The target is recombination protein RecR from Ruegeria pomeroyi.

Target sequence: MAGSTKDIDALIELMARLPGLGPRSARRAVLHLIRKRALLLTPLADLMGQVAATARECLNCGNVGTSDICDICTDERRATGELCVVEDVADLWAMERSGVFKGRYHVLGGTLSALDGVGPDELRIPRLADRVTAEAISEVILALNATIDGQTTAHYIADQLGGRVRLTSLAQGVPIGGELDYLDDGTISAAMRARKEL

Starting binder sequence: GAREALKKIIELLEQAHNTKDPGEKQRLIDEISRDYARFFREYPDSKELEYAKMYRGMFEPNIAN

The two are predicted to dock like this:
Amino acid sequence: MAGSTKDIDALIELMARLPGLGPRSARRAVLHLIRKRALLLTPLADLMGQVAATARECLNCGNVGTSDICDICTDERRATGELCVVEDVADLWAMERSGVFKGRYHVLGGTLSALDGVGPDELRIPRLADRVTAEAISEVILALNATIDGQTTAHYIADQLGGRVRLTSLAQGVPIGGELDYLDDGTISAAMRARKEL
Amino acid sequence: GAREALKKIIELLEQAHNTKDPGEKQRLIDEISRDYARFFREYPDSKELEYAKMYRGMFEPNIAN
């Protein structure tokens, strides 16, 4: 290897740790950024620094933004009484891209998992129960993974909230589990319209 | 132990969820039901007990029926 490339190699190694990137793709991306240093690399690095300094999870719902309470939770127009429960933020953002849902969200942070030691307290399930009462929620819409852990999580939530609030689940046949962000807007819209009582 | 017994139940739940053959699904449902009965009898004081209850709560209305 010619010259000192220590920082470039370290950047490639960090980039290769991202989901969906391998060592070859990461190297190709870094070399591309270097070729476009002024127009792409510099502004990308500046923005990454700004996001690293300001990104945070909403204390109320777990959405990601730059404020302690996210824009959806502070927007009075979103106080419809409907609360959409998702596994992670990517699902929230996919639902928002669809434009179909006008209420607010609750990000669980995963699903129950006996093998990983993930119980209700490791998820935002106690906070969800508190929000239903505090925000006068009239309907909780479960947009969770259809796997055994996701179904168990949905059932557990239904047991905890039973009788206090209307519970619905997205239509059968929607592939979920952190995968709402791979669905097109039409599919998300149809699933919401066809949601079923629990 | 309790962890291994619960892991087996979860694996059988996955198989029952994914099988298309009604006869094989019913055989899996029957095995899962027996494994739950054994689990609750043999591991009533385990930390896995609360997880087993949560999966059983899902299993009976959604898979076994």

All structures and changes in binding described here are computed predictions, and none has been checked by experiment.

## Mutant 1

The binder receives leucine in place of His17 and phenylalanine in place of Leu49. His17, in helix 1, touches target Ile148 and hydrogen-bonds to target Gln151 and the Ala146 backbone; Leu49, in helix 3, makes no lasting target contact.

The calculation slightly favors this mutant, which becomes the working design. Leu17 retains only the Ile148 contact, and Phe49 stays off the interface. The histidine's hydrogen bonds therefore seem dispensable, though either mutation could supply the gain.

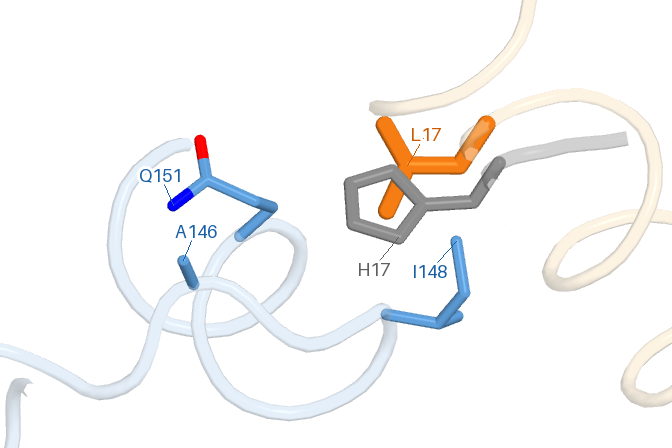
Leucine (orange) in place of binder His17 (gray), with target Ala146, Ile148 and Gln151 in blue. These views use one predicted model apiece and draw its polar contacts as dashes; the text follows the consensus of the predictions, so the two can differ.

## Mutant 2

Methionine is introduced in place of Leu6, which touches target Ala114 from helix 1, and threonine in place of Met54, which reaches target Leu112, Pro120 and Tyr156 from helix 3.

By the model, binding is much less likely, and no reliable complex emerges. Threonine may be too short and polar for that hydrophobic patch, but its effect is not isolated.

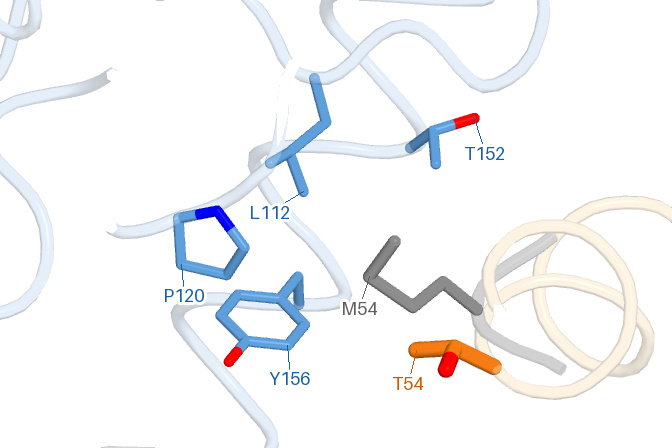
Threonine in place of binder Met54, with target Leu112, Pro120 and Tyr156.

## Mutant 3

This mutant has valine in place of Arg3 and glutamine in place of Tyr55. Arg3, in helix 1, rests against target Leu115 and bonds to its backbone. Tyr55, in helix 3, contacts target Ala114, Ile148 and Thr152 and hydrogen-bonds to Asp149 and the Ala114 backbone.

The pair is strongly disfavored by the calculation, and the binder's placement becomes uncertain. Valine's side chain cannot hydrogen-bond, and glutamine probably cannot reproduce the ring's packing.

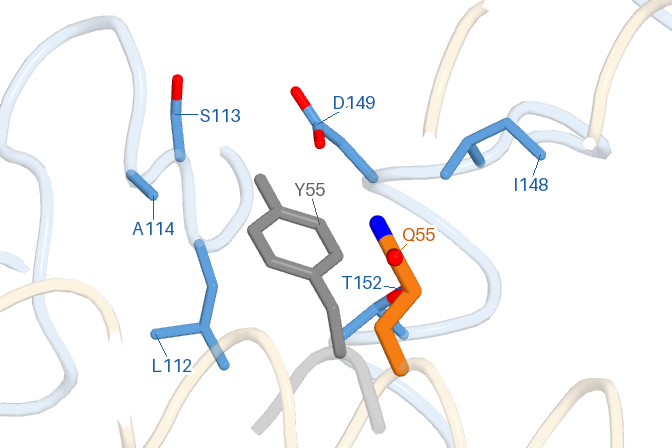
Glutamine in place of binder Tyr55, with target Ala114, Ile148, Asp149 and Thr152.

## Mutant 4

Helix 3 takes phenylalanine in place of Tyr51 and proline in place of Gly57. Tyr51 lies across target Ser113, Ala114 and Gly117 to Gly119, bonding to both glycine backbones. The Gly57 backbone hydrogen-bonds to target His155.

The model finds this mutant far less likely to bind. Those bonds disappear, Phe51 covers less of the loop, and binder Met58 leaves target Ile148 and Thr152. Proline plausibly distorts the helix that presents these residues.

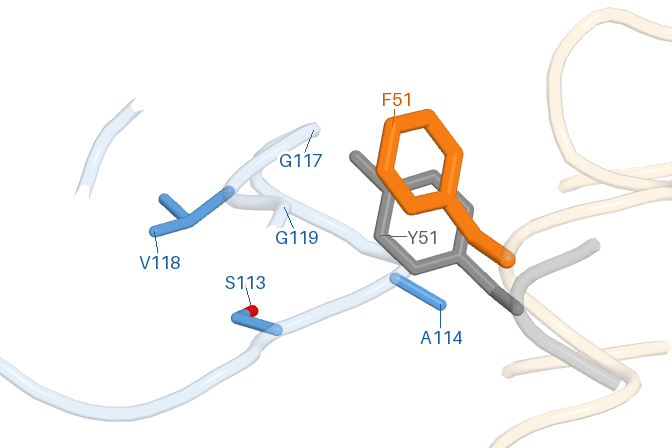
Phenylalanine in place of binder Tyr51, with target Ser113, Ala114 and Gly117 to Gly119.

## Mutant 5

Tryptophan stands in place of Glu14, a helix 1 neighbor of target Ile148, and glutamine in place of Asn62, which grazes target His155 from helix 3.

The calculation heavily disfavors the combination and yields no dependable structure. The bulky indole may crowd Ile148, although no contacts are available to confirm this.

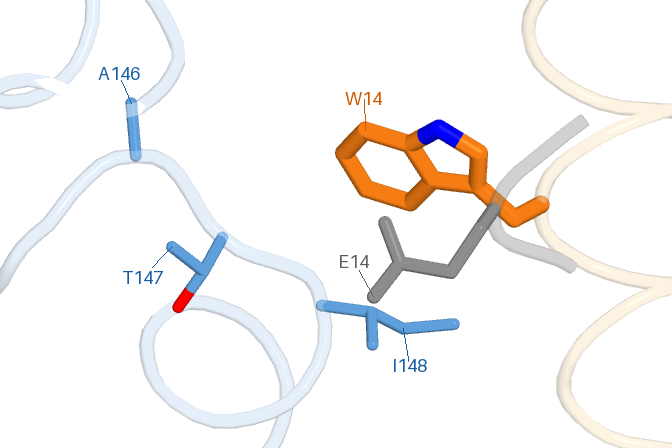
Tryptophan in place of binder Glu14, with target Ala146, Thr147 and Ile148.

## Mutant 6

Isoleucine is used in place of both Leu13 and Glu14, which lean on target Ile148 from helix 1.

Modelled binding becomes much less likely, with no well-defined arrangement. Adjacent beta-branched side chains, bulky close to the backbone, may suit the helix or its fit around Ile148 poorly.

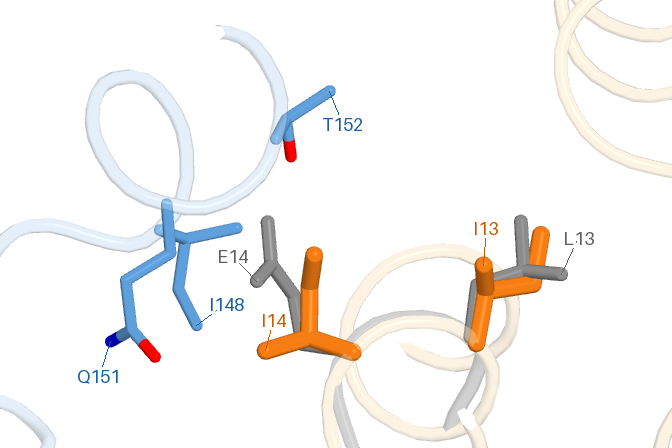
Isoleucine in place of binder Leu13 and Glu14, with the old binder overlaid on the new pose and target Ile148, Gln151 and Thr152 shown.

## Mutant 7

The mutations are glutamine in place of Leu17, alanine in place of Phe49 and proline in place of Gly57. Leu17 touches target Ile148, Phe49 has no regular partner, and Gly57 bonds to target His155.

This mutant is less likely to bind, by the model. Gln17 bonds to target Gln151 and touches Ile176, but the His155 bond is lost and binder Met54 leaves target Tyr156. Both losses also occur in mutant 4, which casts suspicion on the shared proline.

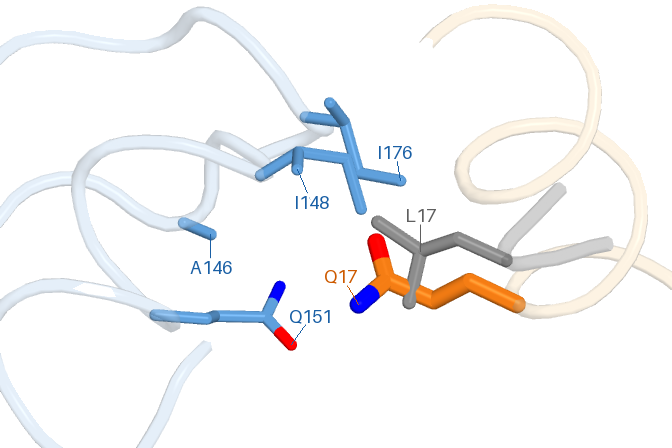
Glutamine in place of binder Leu17, with target Ile148, Gln151 and Ile176.

## Mutant 8

Serine in place of Tyr51 accompanies histidine in place of Tyr55. The first tyrosine covers the target loop around Gly117, and the second bridges target Ala114 and Asp149.

The calculation strongly disfavors the result and cannot place the binder with confidence. The smaller side chains probably leave the center of the interface underfilled.

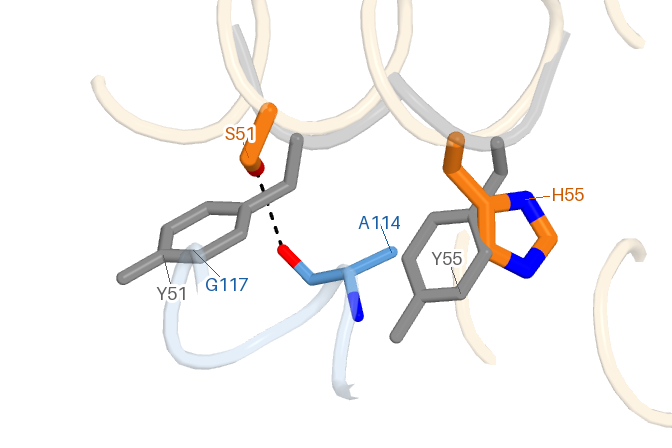
Serine and histidine in place of binder Tyr51 and Tyr55, with the old binder overlaid on the new pose and target Ala114 and Gly117 shown.

## Mutant 9

The binder carries methionine in place of Leu6, tryptophan in place of Leu13 and isoleucine in place of Met54. The original residues touch target Ala114, Ile148 and the patch around Leu112, respectively.

Binding is far less likely in the model, and the interface is unresolved. Crowding at position 13 or reduced reach at 54 could contribute.

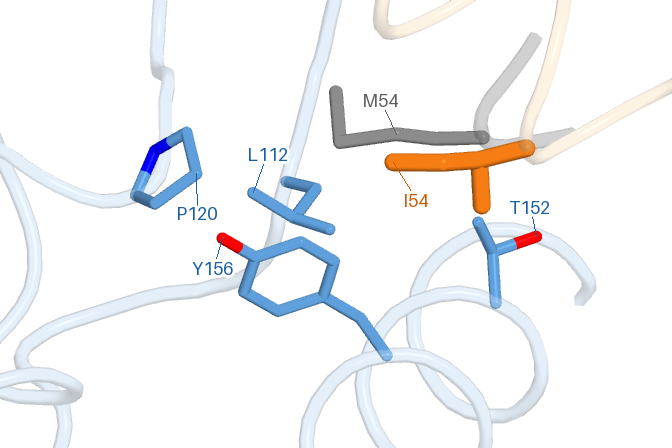
Isoleucine in place of binder Met54, with target Leu112, Pro120 and Tyr156.

## Mutant 10

Helix 3 receives valine in place of Met54, serine in place of Gly57 and tryptophan in place of Ile63. Met54 covers the target's Leu112 patch, Gly57 bonds to target His155, and Ile63 brushes target Ile148.

The set is sharply disfavored by the calculation, without a trustworthy pose. Every beta-branched replacement of Met54 shares this outcome, suggesting that its long, flexible chain matters, though it is never changed alone.

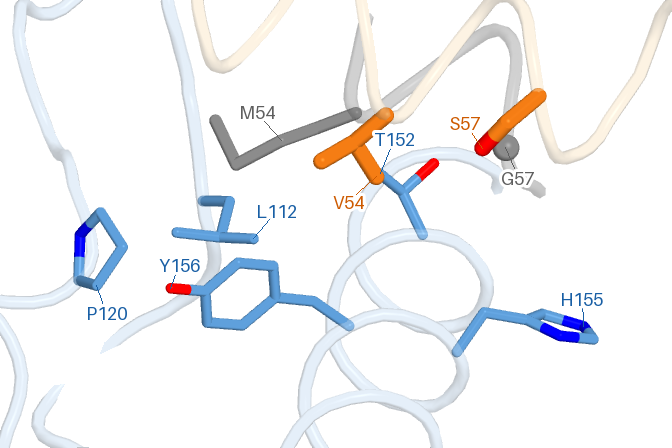
Valine and serine in place of binder Met54 and Gly57, with target Leu112, Pro120, His155 and Tyr156.

## Mutant 11

Glutamine goes in place of Lys20, a loop residue with no stable target contact, and phenylalanine in place of Tyr51, which bonds to target Gly117 and Gly119.

The predicted likelihood of binding is essentially unchanged, and neither mutation is kept. Phe51 preserves the tyrosine's packing without its hydrogen bonds. The ring thus appears to matter more than the hydroxyl, further implicating proline in mutant 4.

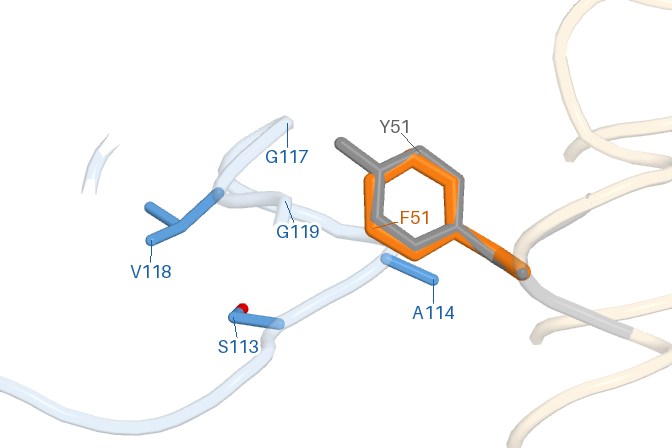
Phenylalanine in place of binder Tyr51, with target Ser113, Ala114 and Gly117 to Gly119.

## Mutant 12

Helix 1 has tyrosine in place of Arg3, which bonds to the target Leu115 backbone, and isoleucine in place of Glu14, which contacts target Ile148.

The model rates binding much less likely and leaves the complex ill-defined. Isoleucine at position 14 is shared with mutant 6 and may be poorly tolerated, but losing the arginine could also matter.

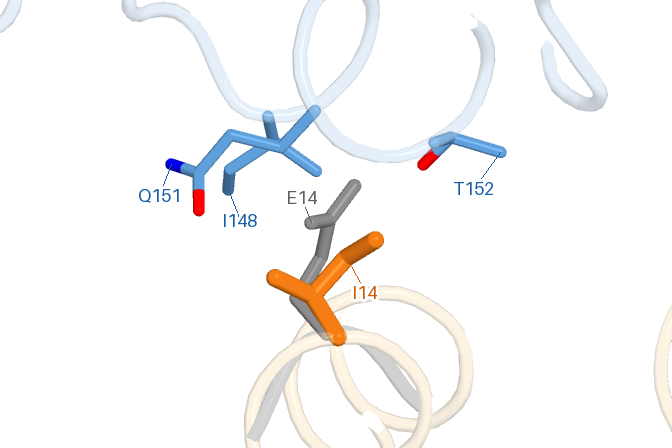
Isoleucine in place of binder Glu14, with the old binder overlaid on the new pose and target Ile148, Gln151 and Thr152 shown.

## Mutant 13

Valine in place of Leu17, beside target Ile148, is combined with aspartate in place of Gly57, the partner of target His155.

Slightly more likely to bind by the model, this mutant becomes the working design. Val17 only grazes Ile148, while Asp57 keeps the backbone bond to His155. These contacts do not explain the gain.

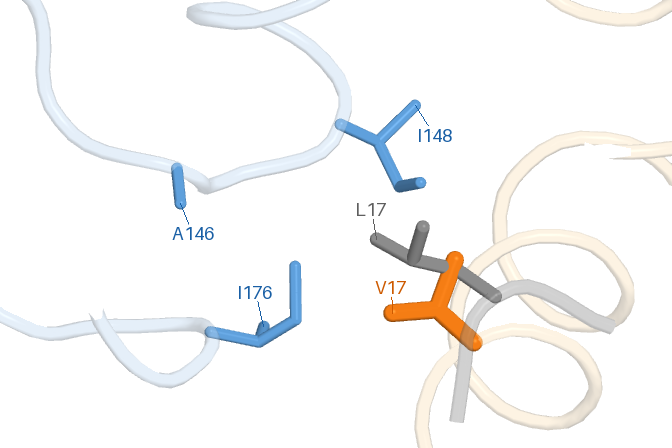
Valine in place of binder Leu17, with target Ala146, Ile148 and Ile176.

## Mutant 14

Helix 3 takes phenylalanine in place of Tyr51, glycine in place of Asp57 and serine in place of Pro61. Tyr51 covers the target loop and bonds to Gly117; Asp57 bonds to target His155, which Pro61 lightly touches.

The calculation favors this mutant, and all three mutations enter the working design. Contacts hardly change apart from the lost Gly117 bond. Removing a helical proline may help, although that effect is not tested separately.

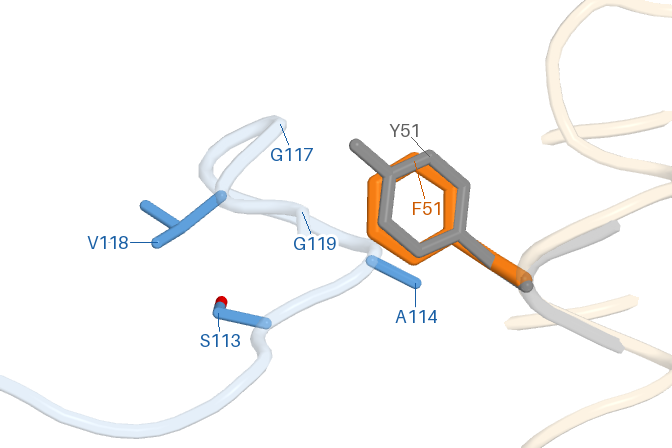
Phenylalanine in place of binder Tyr51, with target Ser113, Ala114 and Gly117 to Gly119.

## Mutant 15

Leucine is put in place of Val17, which now touches target Ile176, and phenylalanine in place of Tyr36, a helix 2 residue without persistent target contact.

By the model, binding is slightly more likely, so both are carried forward. Leu17 packs against target Ile148, and binder Asn62 gains a hydrogen bond to target Gln151. Leucine's reach may help, but mutant 13 gains with the reverse exchange, so neither residue is clearly preferred.

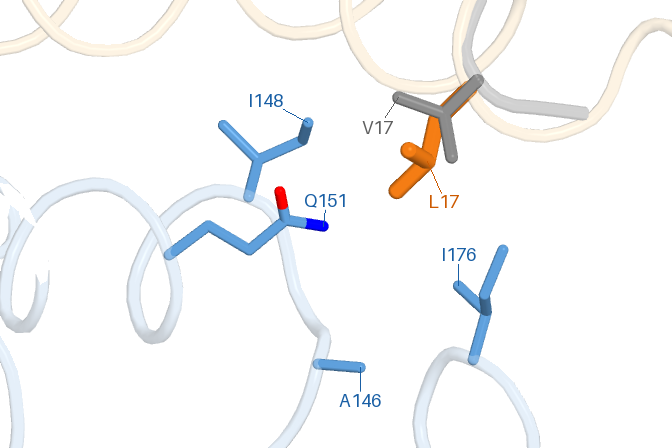
Leucine in place of binder Val17, with target Ile148, Gln151 and Ile176.

## Mutant 16

Helix 3 carries histidine in place of Met58, methionine in place of Ser61 and threonine in place of Asn62. Met58 contacts target Ile148, Gln151, Thr152 and His155; Ser61 skims His155, and Asn62 bonds to Gln151.

The combination is disfavored by the calculation. His58 bonds to Gln151 but misses Ile148, Met61 remains peripheral, and Thr62 meets His155, which loses its bond to binder Gly57. That rearrangement around His155 may account for the decline.

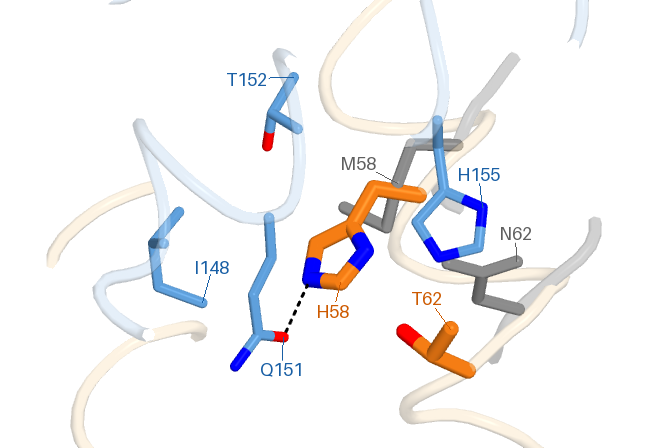
Histidine and threonine in place of binder Met58 and Asn62, with target Ile148, Gln151, Thr152 and His155.

## Mutant 17

This mutant has isoleucine in place of Asn18, which brushes target Ile176 from helix 1, and asparagine in place of Met58, which lies along the target helix from Ile148 to His155.

The calculation shows no clear preference, and the working design stands. Ile18 remains marginal. Asn58 gives up Ile148 but bonds to target Thr152, while binder Glu14 gains a bond to the Ile148 backbone and Asn62 loses its bond to target Gln151. Gains and losses may cancel.

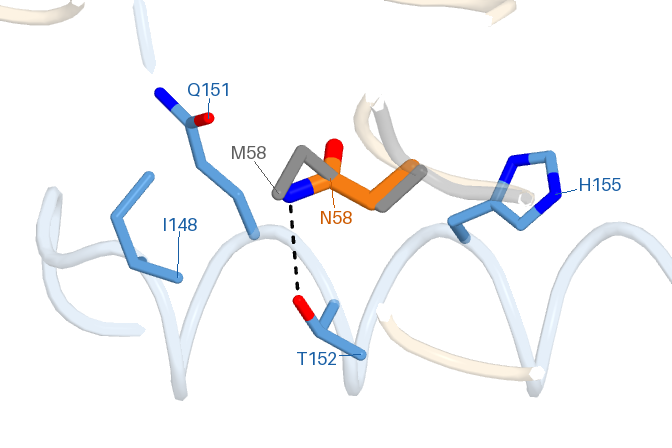
Asparagine in place of binder Met58, with target Ile148, Gln151, Thr152 and His155.

## Mutant 18

Asparagine in place of Phe51 is paired with lysine in place of Tyr55. Phe51 covers the target's Gly117 loop, and Tyr55 spans target Ala114, Ile148, Asp149 and Thr152.

The mutant is far less likely to bind, by the model. Asn51 touches only Ala114, Lys55 keeps Thr152 and forms a salt bridge with Asp149, and several helix 1 contacts vanish. A charge pair apparently cannot compensate for the lost aromatic packing.

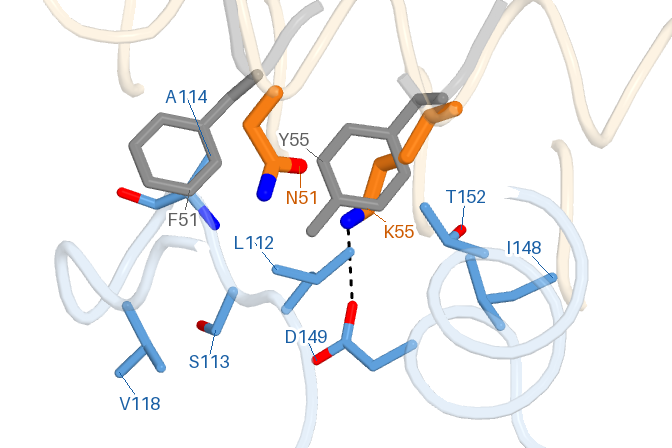
Asparagine and lysine in place of binder Phe51 and Tyr55, with target Ala114, Ile148, Asp149 and Thr152.

## Mutant 19

Tyrosine goes in place of Phe51, on the target's Gly117 loop, and phenylalanine in place of Ile63, which scarcely reaches target Ile148.

The model finds binding about equally likely, and neither is retained. Tyr51 bonds to the target Gly117 and Gly119 backbones and Phe63 meets Ile148, but binder Leu6 and Met54 lose target Ala114 and Pro120, respectively. The hydroxyl again seems optional.

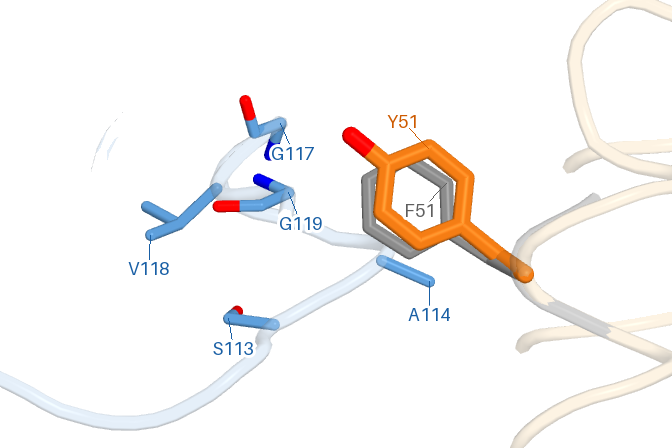
Tyrosine in place of binder Phe51, with target Ser113, Ala114 and Gly117 to Gly119.

## Final design and target preferences

The best design is mutant 15, which the model finds far more likely to bind than the starting binder. It has leucine in place of His17, serine in place of Pro61, and phenylalanine in place of Tyr36, Leu49 and Tyr51. Its interface is predicted with confidence.

Final sequence: GAREALKKIIELLEQALNTKDPGEKQRLIDEISRDFARFFREYPDSKEFEFAKMYRGMFESNIAN

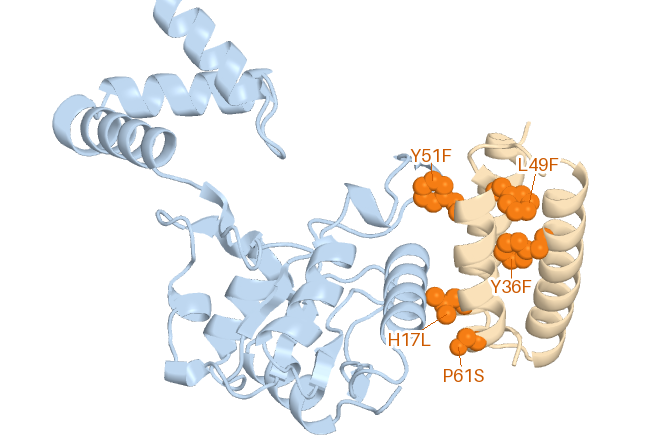
The final complex, with the target pale blue, the binder pale orange and side chains that differ from the start as orange spheres.

The predictions favor an interface built on binder helices 1 and 3, although single-position preferences are inferred from combined mutations. In helix 3, they favor phenylalanine or tyrosine at 51 against the target's Gly117 loop, methionine at 54 against target Leu112, Pro120 and Tyr156, and tyrosine at 55 between target Ala114 and Asp149. Position 57 accepts glycine or aspartate, whose backbones bond to target His155, and 58 accepts methionine or asparagine.

In helix 1, the favored designs keep Arg3, Leu6 and Lys7 against target Ala114 and Leu115, and place Leu13, Glu14 and an aliphatic residue at 17 near target Ile148. The calculations argue against proline at 57 and possibly 61, beta-branched residues at 54, tryptophan or isoleucine at 13 and 14, and exchanging the rings at 51 and 55 for smaller polar or charged side chains.